Target sequence, the pilus assembly protein PilZ from an unclassified Lysobacter: MNLPGAGGARQAIQTLALTTIDEVYAAYMPFVKHGGLFLKTTKRYSLGDPVFLVVTLPSSTERHAVACHVCWYTPARAQESRVEGIGLQFDDTNEAATLRGQIENLLAGRESESPTATL

Starting binder, a 68-residue minibinder: DEVERLIERLTEEFSDLVDEERFRKFLRRIFRRRPSAGRAARAFVSGERLSEEERYERFSALVRLILR

Predicted starting complex, target first:
Amino acid sequence: MNLPGAGGARQAIQTLALTTIDEVYAAYMPFVKHGGLFLKTTKRYSLGDPVFLVVTLPSSTERHAVACHVCWYTPARAQESRVEGIGLQFDDTNEAATLRGQIENLLAGRESESPTATL
Amino acid sequence: DEVERLIERLTEEFSDLVDEERFRKFLRRIFRRRPSAGRAARAFVSGERLSEEERYERFSALVRLILR
Repeated sequence: MNLPGAGGARQAIQTLALTTIDEVYAAYMPFVKHGGLFLKTTKRYSLGDPVFLVVTLPSSTERHAVACHVCWYTPARAQESRVEGIGLQFDDTNEAATLRGQIENLLAGRESESPTATL
Repeated sequence: DEVERLIERLTEEFSDLVDEERFRKFLRRIFRRRPSAGRAARAFVSGERLSEEERYERFSALVRLILR
């Protein structure tokens, strides 16, 4: 039986709306193979779980549907103001490559300041 | 040197989970700024065969260490 409060029995679809460049920077994980995004969530996941992620980028109505797997997780902790969530590794798909390229274009000038915002 | 060997081993250990060039770059930056993180990261190169579940758990712990 699944845990109460989980994101439902089906973990096929999650939504992530990134409305500002700062939010994109905070969520993007360039060191993850094929790219990755951090999803703030209290839903329970196991490492390796498949997740289908629908992403919206700033100033765009386009929805990017990408298949992912959970590759790491951060428990809820007040230390350093971090929130509970999961790191999602994009699967090796054309949709993921398109999204990654658009993210990197959005972040082109910002990467020189610091590593991914999950630091 | 020892740090570069560690970075290569960590990158190989998790090669299916990381973009190797970008991961090496991040590890170099983190370990230069936080040498204690480099010392702690040695525990994440096992040398033993790991189940896929164990490897994910080890990667998750490493990411929390380097992103701290």

The site spanned two main regions of PilZ. A loop carrying Pro30, Phe31 and Lys33, with Arg100 and Glu104 nearby, met binder helices 1 and 2 and their connecting loop. Target Leu47, Gly48 and the Cys71–Thr74 strand met binder helix 4, with the target's C-terminal tail alongside. All structures and binding outcomes described here were computed predictions, not measurements. Each mutant carried one replacement in the binder and was compared with the current lead, initially the starting design.

## Mutant 1: Arg68→Lys

The binder's C-terminal Arg68 rested against target Gln79. With Arg68→Lys, predicted binding held steady, and the current lead was kept. Lysine made the same contact, suggesting that either long, basic side chain served here.

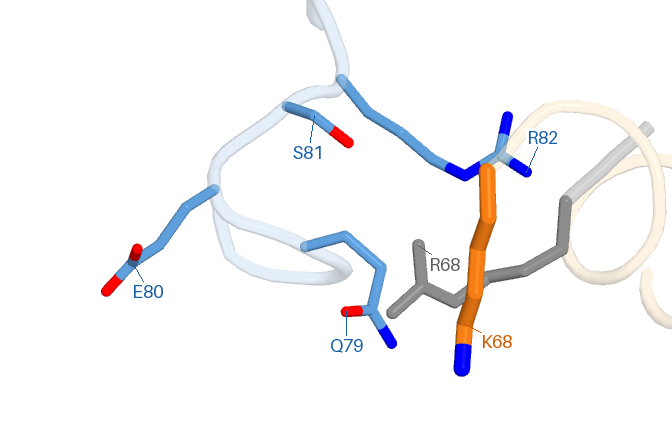
Arg68→Lys near target Gln79, Glu80 and Arg82, with the old side chain in gray, the new one in orange and target residues in blue. Dashes in these pictures mark polar contacts in a single prediction; the text goes by what most predictions agree on, which may be fewer bonds.

## Mutant 2: Val18→Trp

Val18, in the loop after helix 1, only grazed target Phe31, Val32 and Lys33. In this model, Val18→Trp appeared to leave the binder far worse at binding. The mutant could not be placed reliably, so its contacts were unknown. The bulky indole may have disrupted the backbone pairing that flanking binder residues made with the target loop.

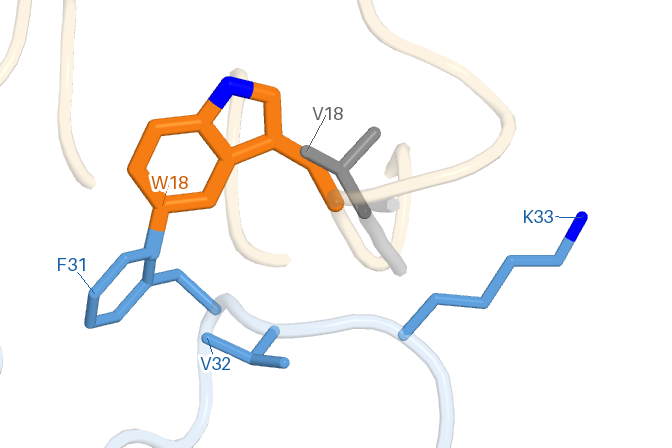
Val18→Trp with target Phe31, Val32 and Lys33.

## Mutant 3: Glu57→Arg

Glu57, on helix 4, lay against target Leu47. Where Glu57→Arg was made, predicted affinity climbed, and this mutant became the current lead. Arginine only brushed Leu47, so direct contacts did not explain the gain. The charge reversal may have acted at longer range or within the binder.

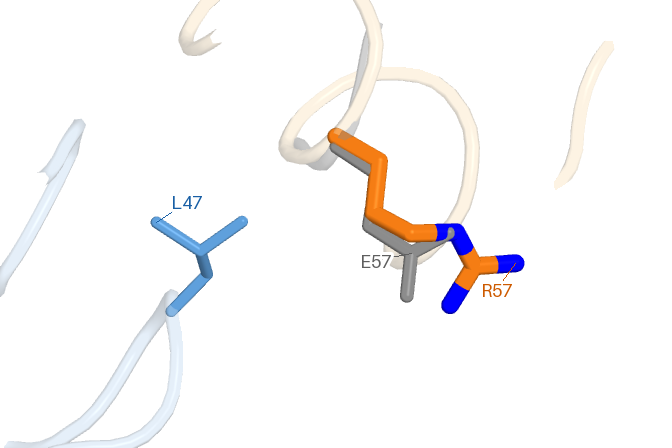
Glu57→Arg beside target Leu47.

## Mutant 4: Arg22→Asp

Arg22, on helix 2, contacted target Pro30 and formed a salt bridge with Glu104, while sitting close to the like-charged Arg100. The Arg22→Asp variant was predicted to perform worse than the current lead. Aspartate touched Pro30 and Phe31 but formed no salt bridge, and binder Leu67 lost target Leu119. Pairing with Glu104 apparently outweighed any repulsion from Arg100.

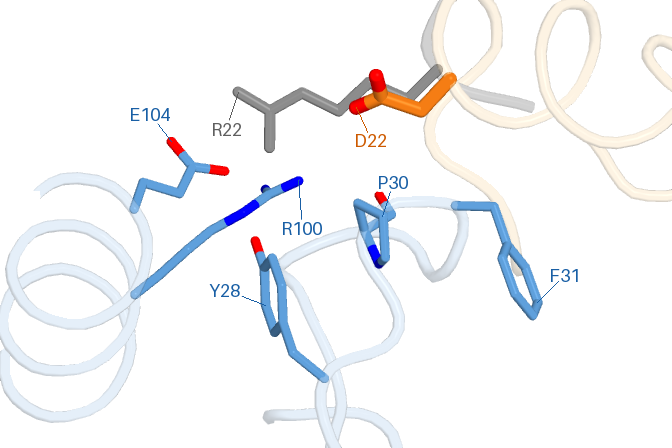
Arg22→Asp among target Pro30, Phe31, Arg100 and Glu104.

## Mutant 5: Arg64→Ser

Arg64, on helix 4, hydrogen-bonded to the backbone of target Tyr73 and leaned on Thr74. With Arg64→Ser, modeled binding deteriorated. Serine kept only a marginal contact with Tyr73 and was probably too short to supply the hydrogen bond.

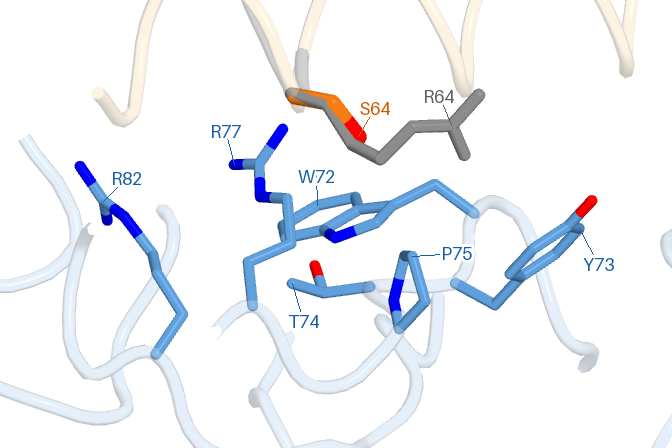
Arg64→Ser with target Trp72, Tyr73 and Thr74.

## Mutant 6: Arg22→Gly

Arg22 still lay on target Pro30 and paired with Glu104. In this model, Arg22→Gly left the binder far worse at binding. Glycine gave up both interactions and scarcely reached Phe31. The drop exceeded that with aspartate, plausibly because the Pro30 contact was also lost and glycine tends to destabilize helices.

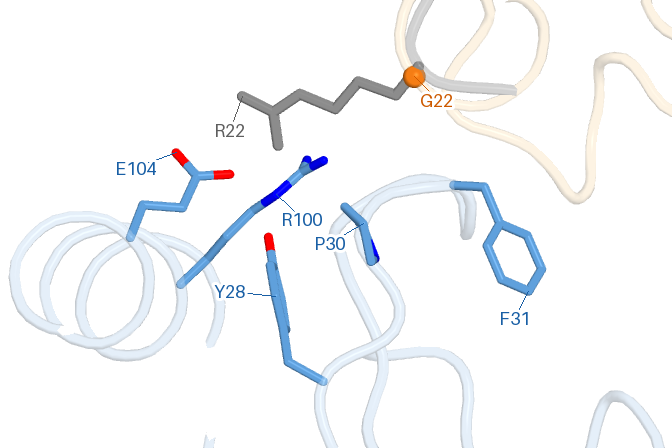
Arg22→Gly among target Pro30, Phe31, Arg100 and Glu104.

## Mutant 7: Leu17→Ile

Leu17, at the end of helix 1, formed a main-chain hydrogen bond with the backbone of target Lys33. Where Leu17→Ile was made, predicted affinity slipped. That bond survived, but binder Phe59 picked up target Phe31 and binder Arg64 lost target Thr74. The β-branched side chain may have fitted differently against the rest of the binder, shifting helix 4.

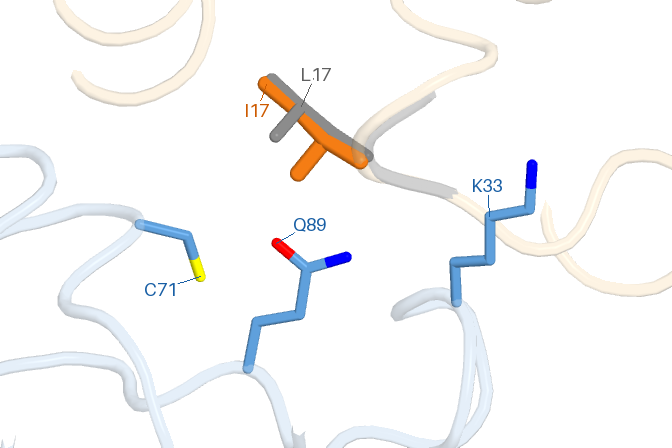
Leu17→Ile with target Lys33, Cys71 and Gln89.

## Mutant 8: Leu67→Phe

Leu67, near the end of helix 4, nestled against target Trp72 and Leu119. The Leu67→Phe variant was predicted to bind less well than the current lead. The ring kept those partners and added Phe31, while binder Arg68 lost a salt bridge with target Glu80. Wider hydrophobic contact brought no benefit, and the cause of the decline was unclear.

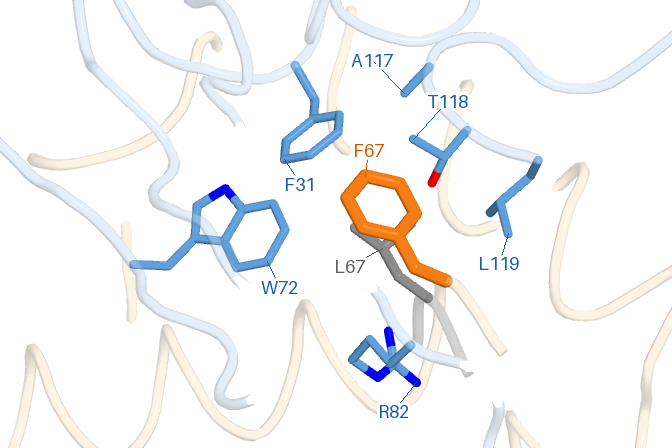
Leu67→Phe with target Phe31, Trp72 and Leu119.

## Mutant 9: Phe26→Leu

Phe26, on helix 2, sat against target Phe31. With Phe26→Leu, predicted binding improved, and the replacement was carried forward alongside Arg57. Leucine touched both Phe31 and Pro115, and binder Asp19 also settled against Phe31, although the bridge from binder Arg68 to target Glu80 disappeared. A smaller, still hydrophobic side chain probably let the binder fit more closely around Phe31.

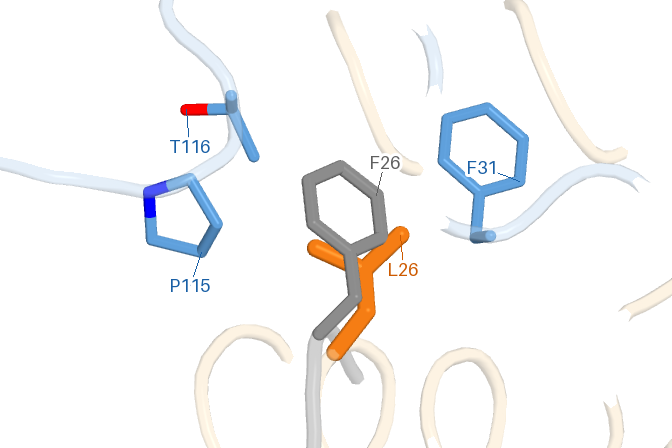
Phe26→Leu with target Phe31, Pro115 and Thr116.

## Mutant 10: Phe59→Val

Phe59, on helix 4, covered target Cys71. In this model, Phe59→Val appeared to make binding much weaker. Valine made no consistent contact with the target, and binder Asp16, Tyr56 and Ser60 lost target Gln89, Gly48 and Leu47, respectively. Removing the ring likely left a gap that loosened the surrounding interface.

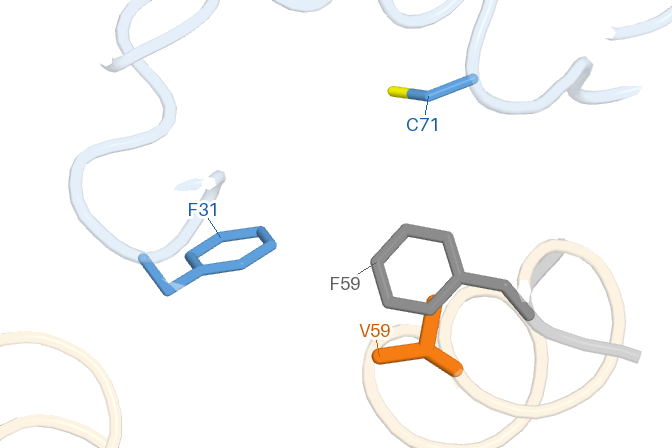
Phe59→Val with target Phe31 and Cys71.

## Mutant 11: Ser60→Phe

Ser60, on helix 4, was tucked against target Leu47 and Trp72 and hydrogen-bonded to the Tyr73 backbone. Where Ser60→Phe was made, predicted affinity fell sharply. The ring contacted Cys71 and Trp72 but could not make the hydrogen bond. Binder Phe59 traded target Cys71 for Phe31, and binder Tyr56 lost target Gly48, among other rearrangements. The space seemed to suit a small, polar side chain.

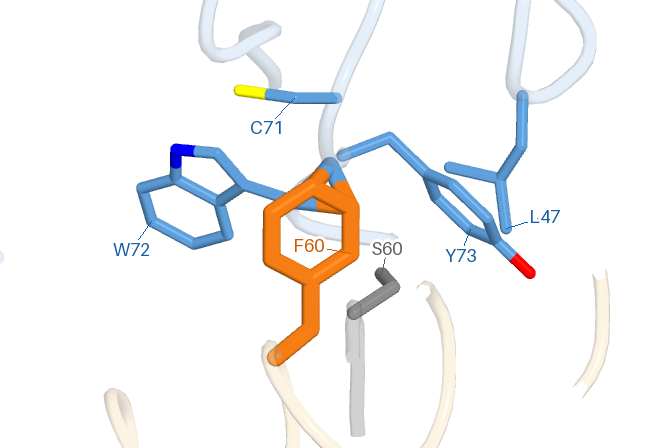
Ser60→Phe with target Leu47, Cys71, Trp72 and Tyr73.

## Mutant 12: Leu17→Gln

Leu17 still paired with target Lys33 through the backbone. The Leu17→Gln variant was predicted to perform far worse than the current lead. The pairing again persisted, but binder Asp16 lost target Gln89 and binder Phe59 lost target Cys71. Together with the isoleucine result, this suggested that leucine's shape and hydrophobicity helped hold neighboring interface residues in place.

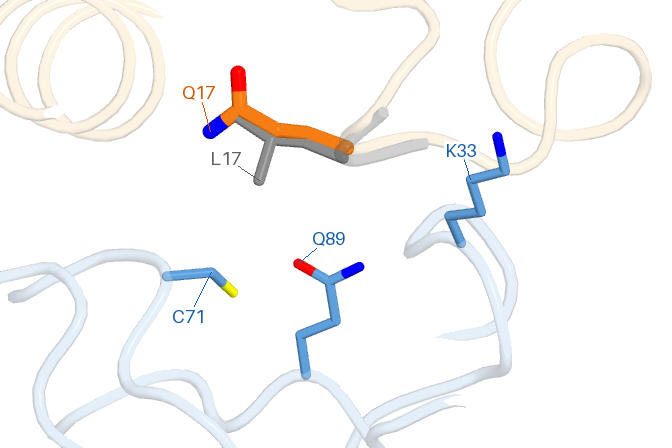
Leu17→Gln with target Lys33, Cys71 and Gln89.

## Mutant 13: Leu67→Tyr

In the current lead, Leu67 contacted target Trp72. With Leu67→Tyr, predicted binding was essentially unchanged, and leucine was retained. Tyrosine reached Phe31, Thr118 and Leu119 as well, so a ring again broadened contact without helping. Its milder outcome than phenylalanine could have reflected either the hydroxyl or the intervening Phe26→Leu replacement.

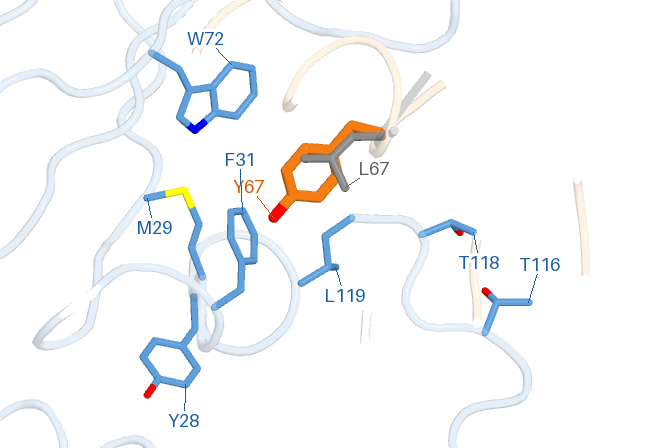
Leu67→Tyr with target Phe31, Trp72, Thr118 and Leu119.

## Mutant 14: Leu26→Gln

Leu26 lay against target Phe31 and Pro115. In this model, Leu26→Gln left the binder far less able to bind. Glutamine lost both contacts and instead hydrogen-bonded to the backbone of Leu119. A polar link to the target's terminus was apparently a poor substitute for nonpolar cover over Phe31.

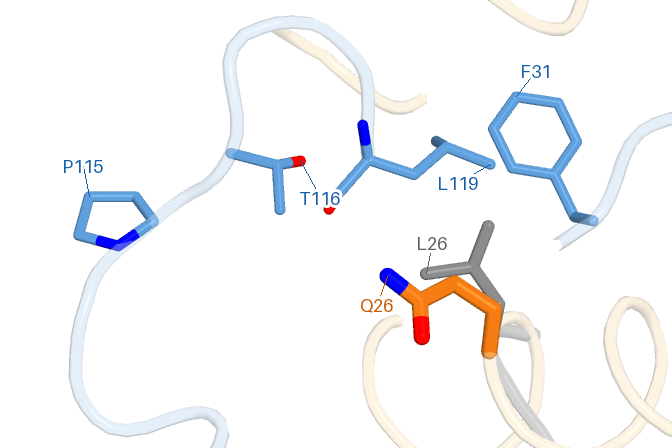
Leu26→Gln with target Phe31, Pro115 and Leu119.

## Mutant 15: Val63→Glu

Val63, on helix 4, touched the rings of target Phe31 and Trp72. Where Val63→Glu was made, predicted affinity declined. Glutamate kept Trp72 and formed a salt bridge with Arg82, but left Phe31. Contacts shifted elsewhere too, with binder Asp19 no longer resting on target Phe31 and binder Ser60 leaving target Leu47. The new ion pair probably could not offset placing a charge in a hydrophobic patch.

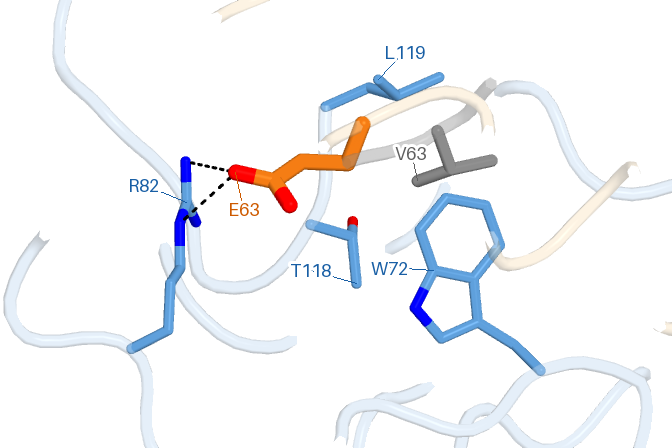
Val63→Glu with target Trp72, Arg82 and Leu119, the old binder superposed on the new pose.

## Mutant 16: Arg64→Met

Arg64 donated a hydrogen bond to the backbone of target Tyr73. The Arg64→Met variant was predicted to perform worse than the current lead. Methionine settled on Trp72, but its side chain had no donor. Since short serine and long methionine both lost this bond, the position seemed to need reach and a donor together.

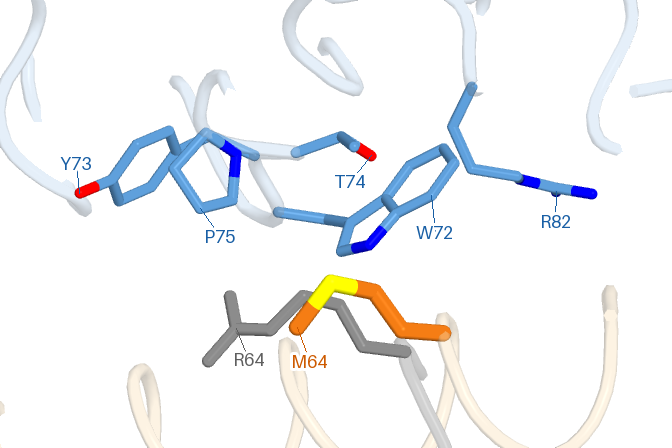
Arg64→Met with target Trp72, Tyr73 and Thr74.

## Mutant 17: Tyr56→Arg

Tyr56, early in helix 4, spread across target Leu47, Gly48 and Cys71. With Tyr56→Arg, predicted binding improved, and this mutant became the current lead, retaining Leu26 and Arg57. Arginine kept Leu47 and Gly48, presumably through its aliphatic stem, but gave up Cys71. No new interaction accounted for the gain, though it echoed the earlier addition of positive charge at position 57.

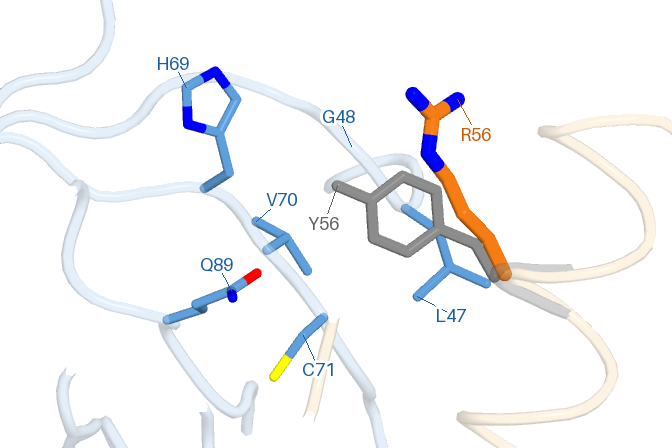
Tyr56→Arg with target Leu47, Gly48 and Cys71.

## Mutant 18: Ile30→Tyr

Ile30, on helix 2, had touched target Leu119 in the starting design but had no persistent target contact in the current lead. In this model, Ile30→Tyr appeared to weaken binding. Tyrosine found no lasting partner either, so the interface offered no explanation. The larger ring may have disturbed the binder's own packing.

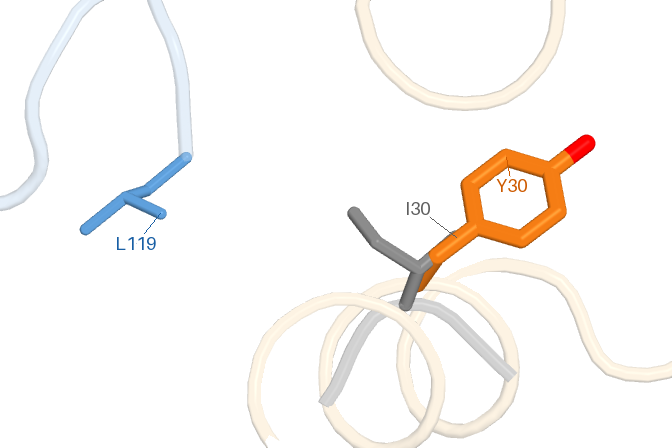
Ile30→Tyr with target Leu119.

## Mutant 19: Asp16→Pro

Asp16, on helix 1, hydrogen-bonded through its backbone to target Gln89. Where Asp16→Pro was made, predicted affinity was preserved, and the current lead was kept. Proline lost the bond and only skimmed Lys33 and Gln89, while binder Phe59 gained target Phe31. The Gln89 bond therefore seemed dispensable, and its loss was unlikely to explain the earlier declines alone.

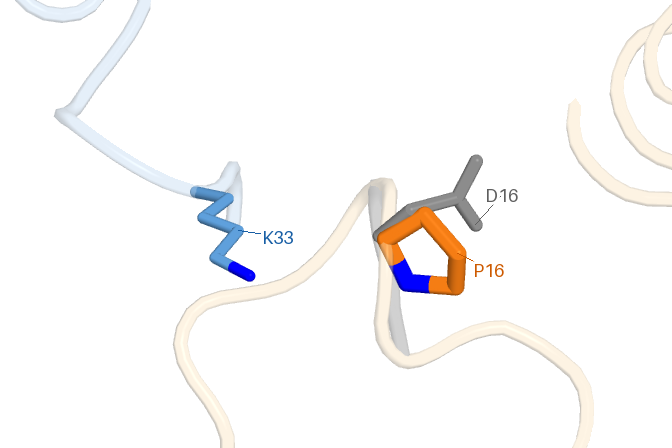
Asp16→Pro beside target Lys33.

## Final design and interface preferences

The best design was mutant 17, combining Phe26→Leu, Tyr56→Arg and Glu57→Arg. It was predicted to bind far better than the starting design, with a confidently modeled interface.

Final sequence: DEVERLIERLTEEFSDLVDEERFRKLLRRIFRRRPSAGRAARAFVSGERLSEEERRRRFSALVRLILR

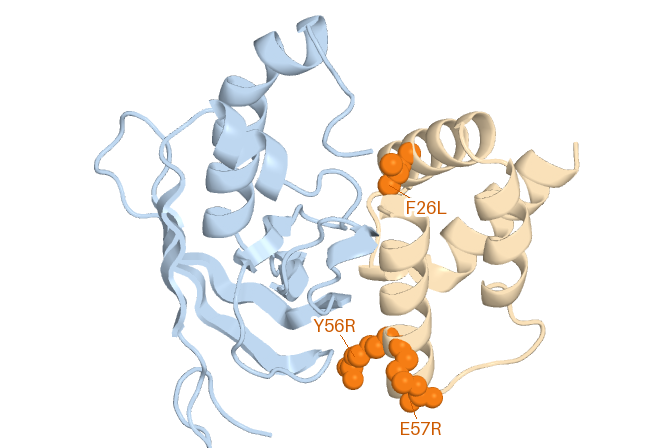
The final complex, with the target in pale blue, the binder in pale orange and side chains differing from the start as orange spheres.

The predictions favored a closely fitted hydrophobic center over target Phe31, Trp72 and Cys71. On the binder, this meant leucine at 26, a large ring at 59, valine at 63 and leucine at 67, together with the untested Phe23. Polar replacements at 26 and 63 were disfavored even when they formed new bonds, as was shrinking 59, and rings at 67 added contact without benefit.

Around this center, the predictions favored specific polar anchors. Small Ser60 and long Arg64 each hydrogen-bonded to the backbone of target Tyr73, and Arg22 paired with target Glu104. Binder Ser15, Leu17 and Asp19 held the target's Phe31–Lys33 loop through backbone hydrogen bonds, with Asp19 also bridging to target Arg100. Leucine was preferred at 17 over both isoleucine and glutamine.

Arginine was favored at binder positions 56 and 57, near target Leu47, for reasons the contacts left open, while 16 and 68 tolerated the replacements tried. The predictions argued against bulky aromatics at 18, 30 and 60, and against giving up a polar anchor on helix 4 for additional nonpolar contact.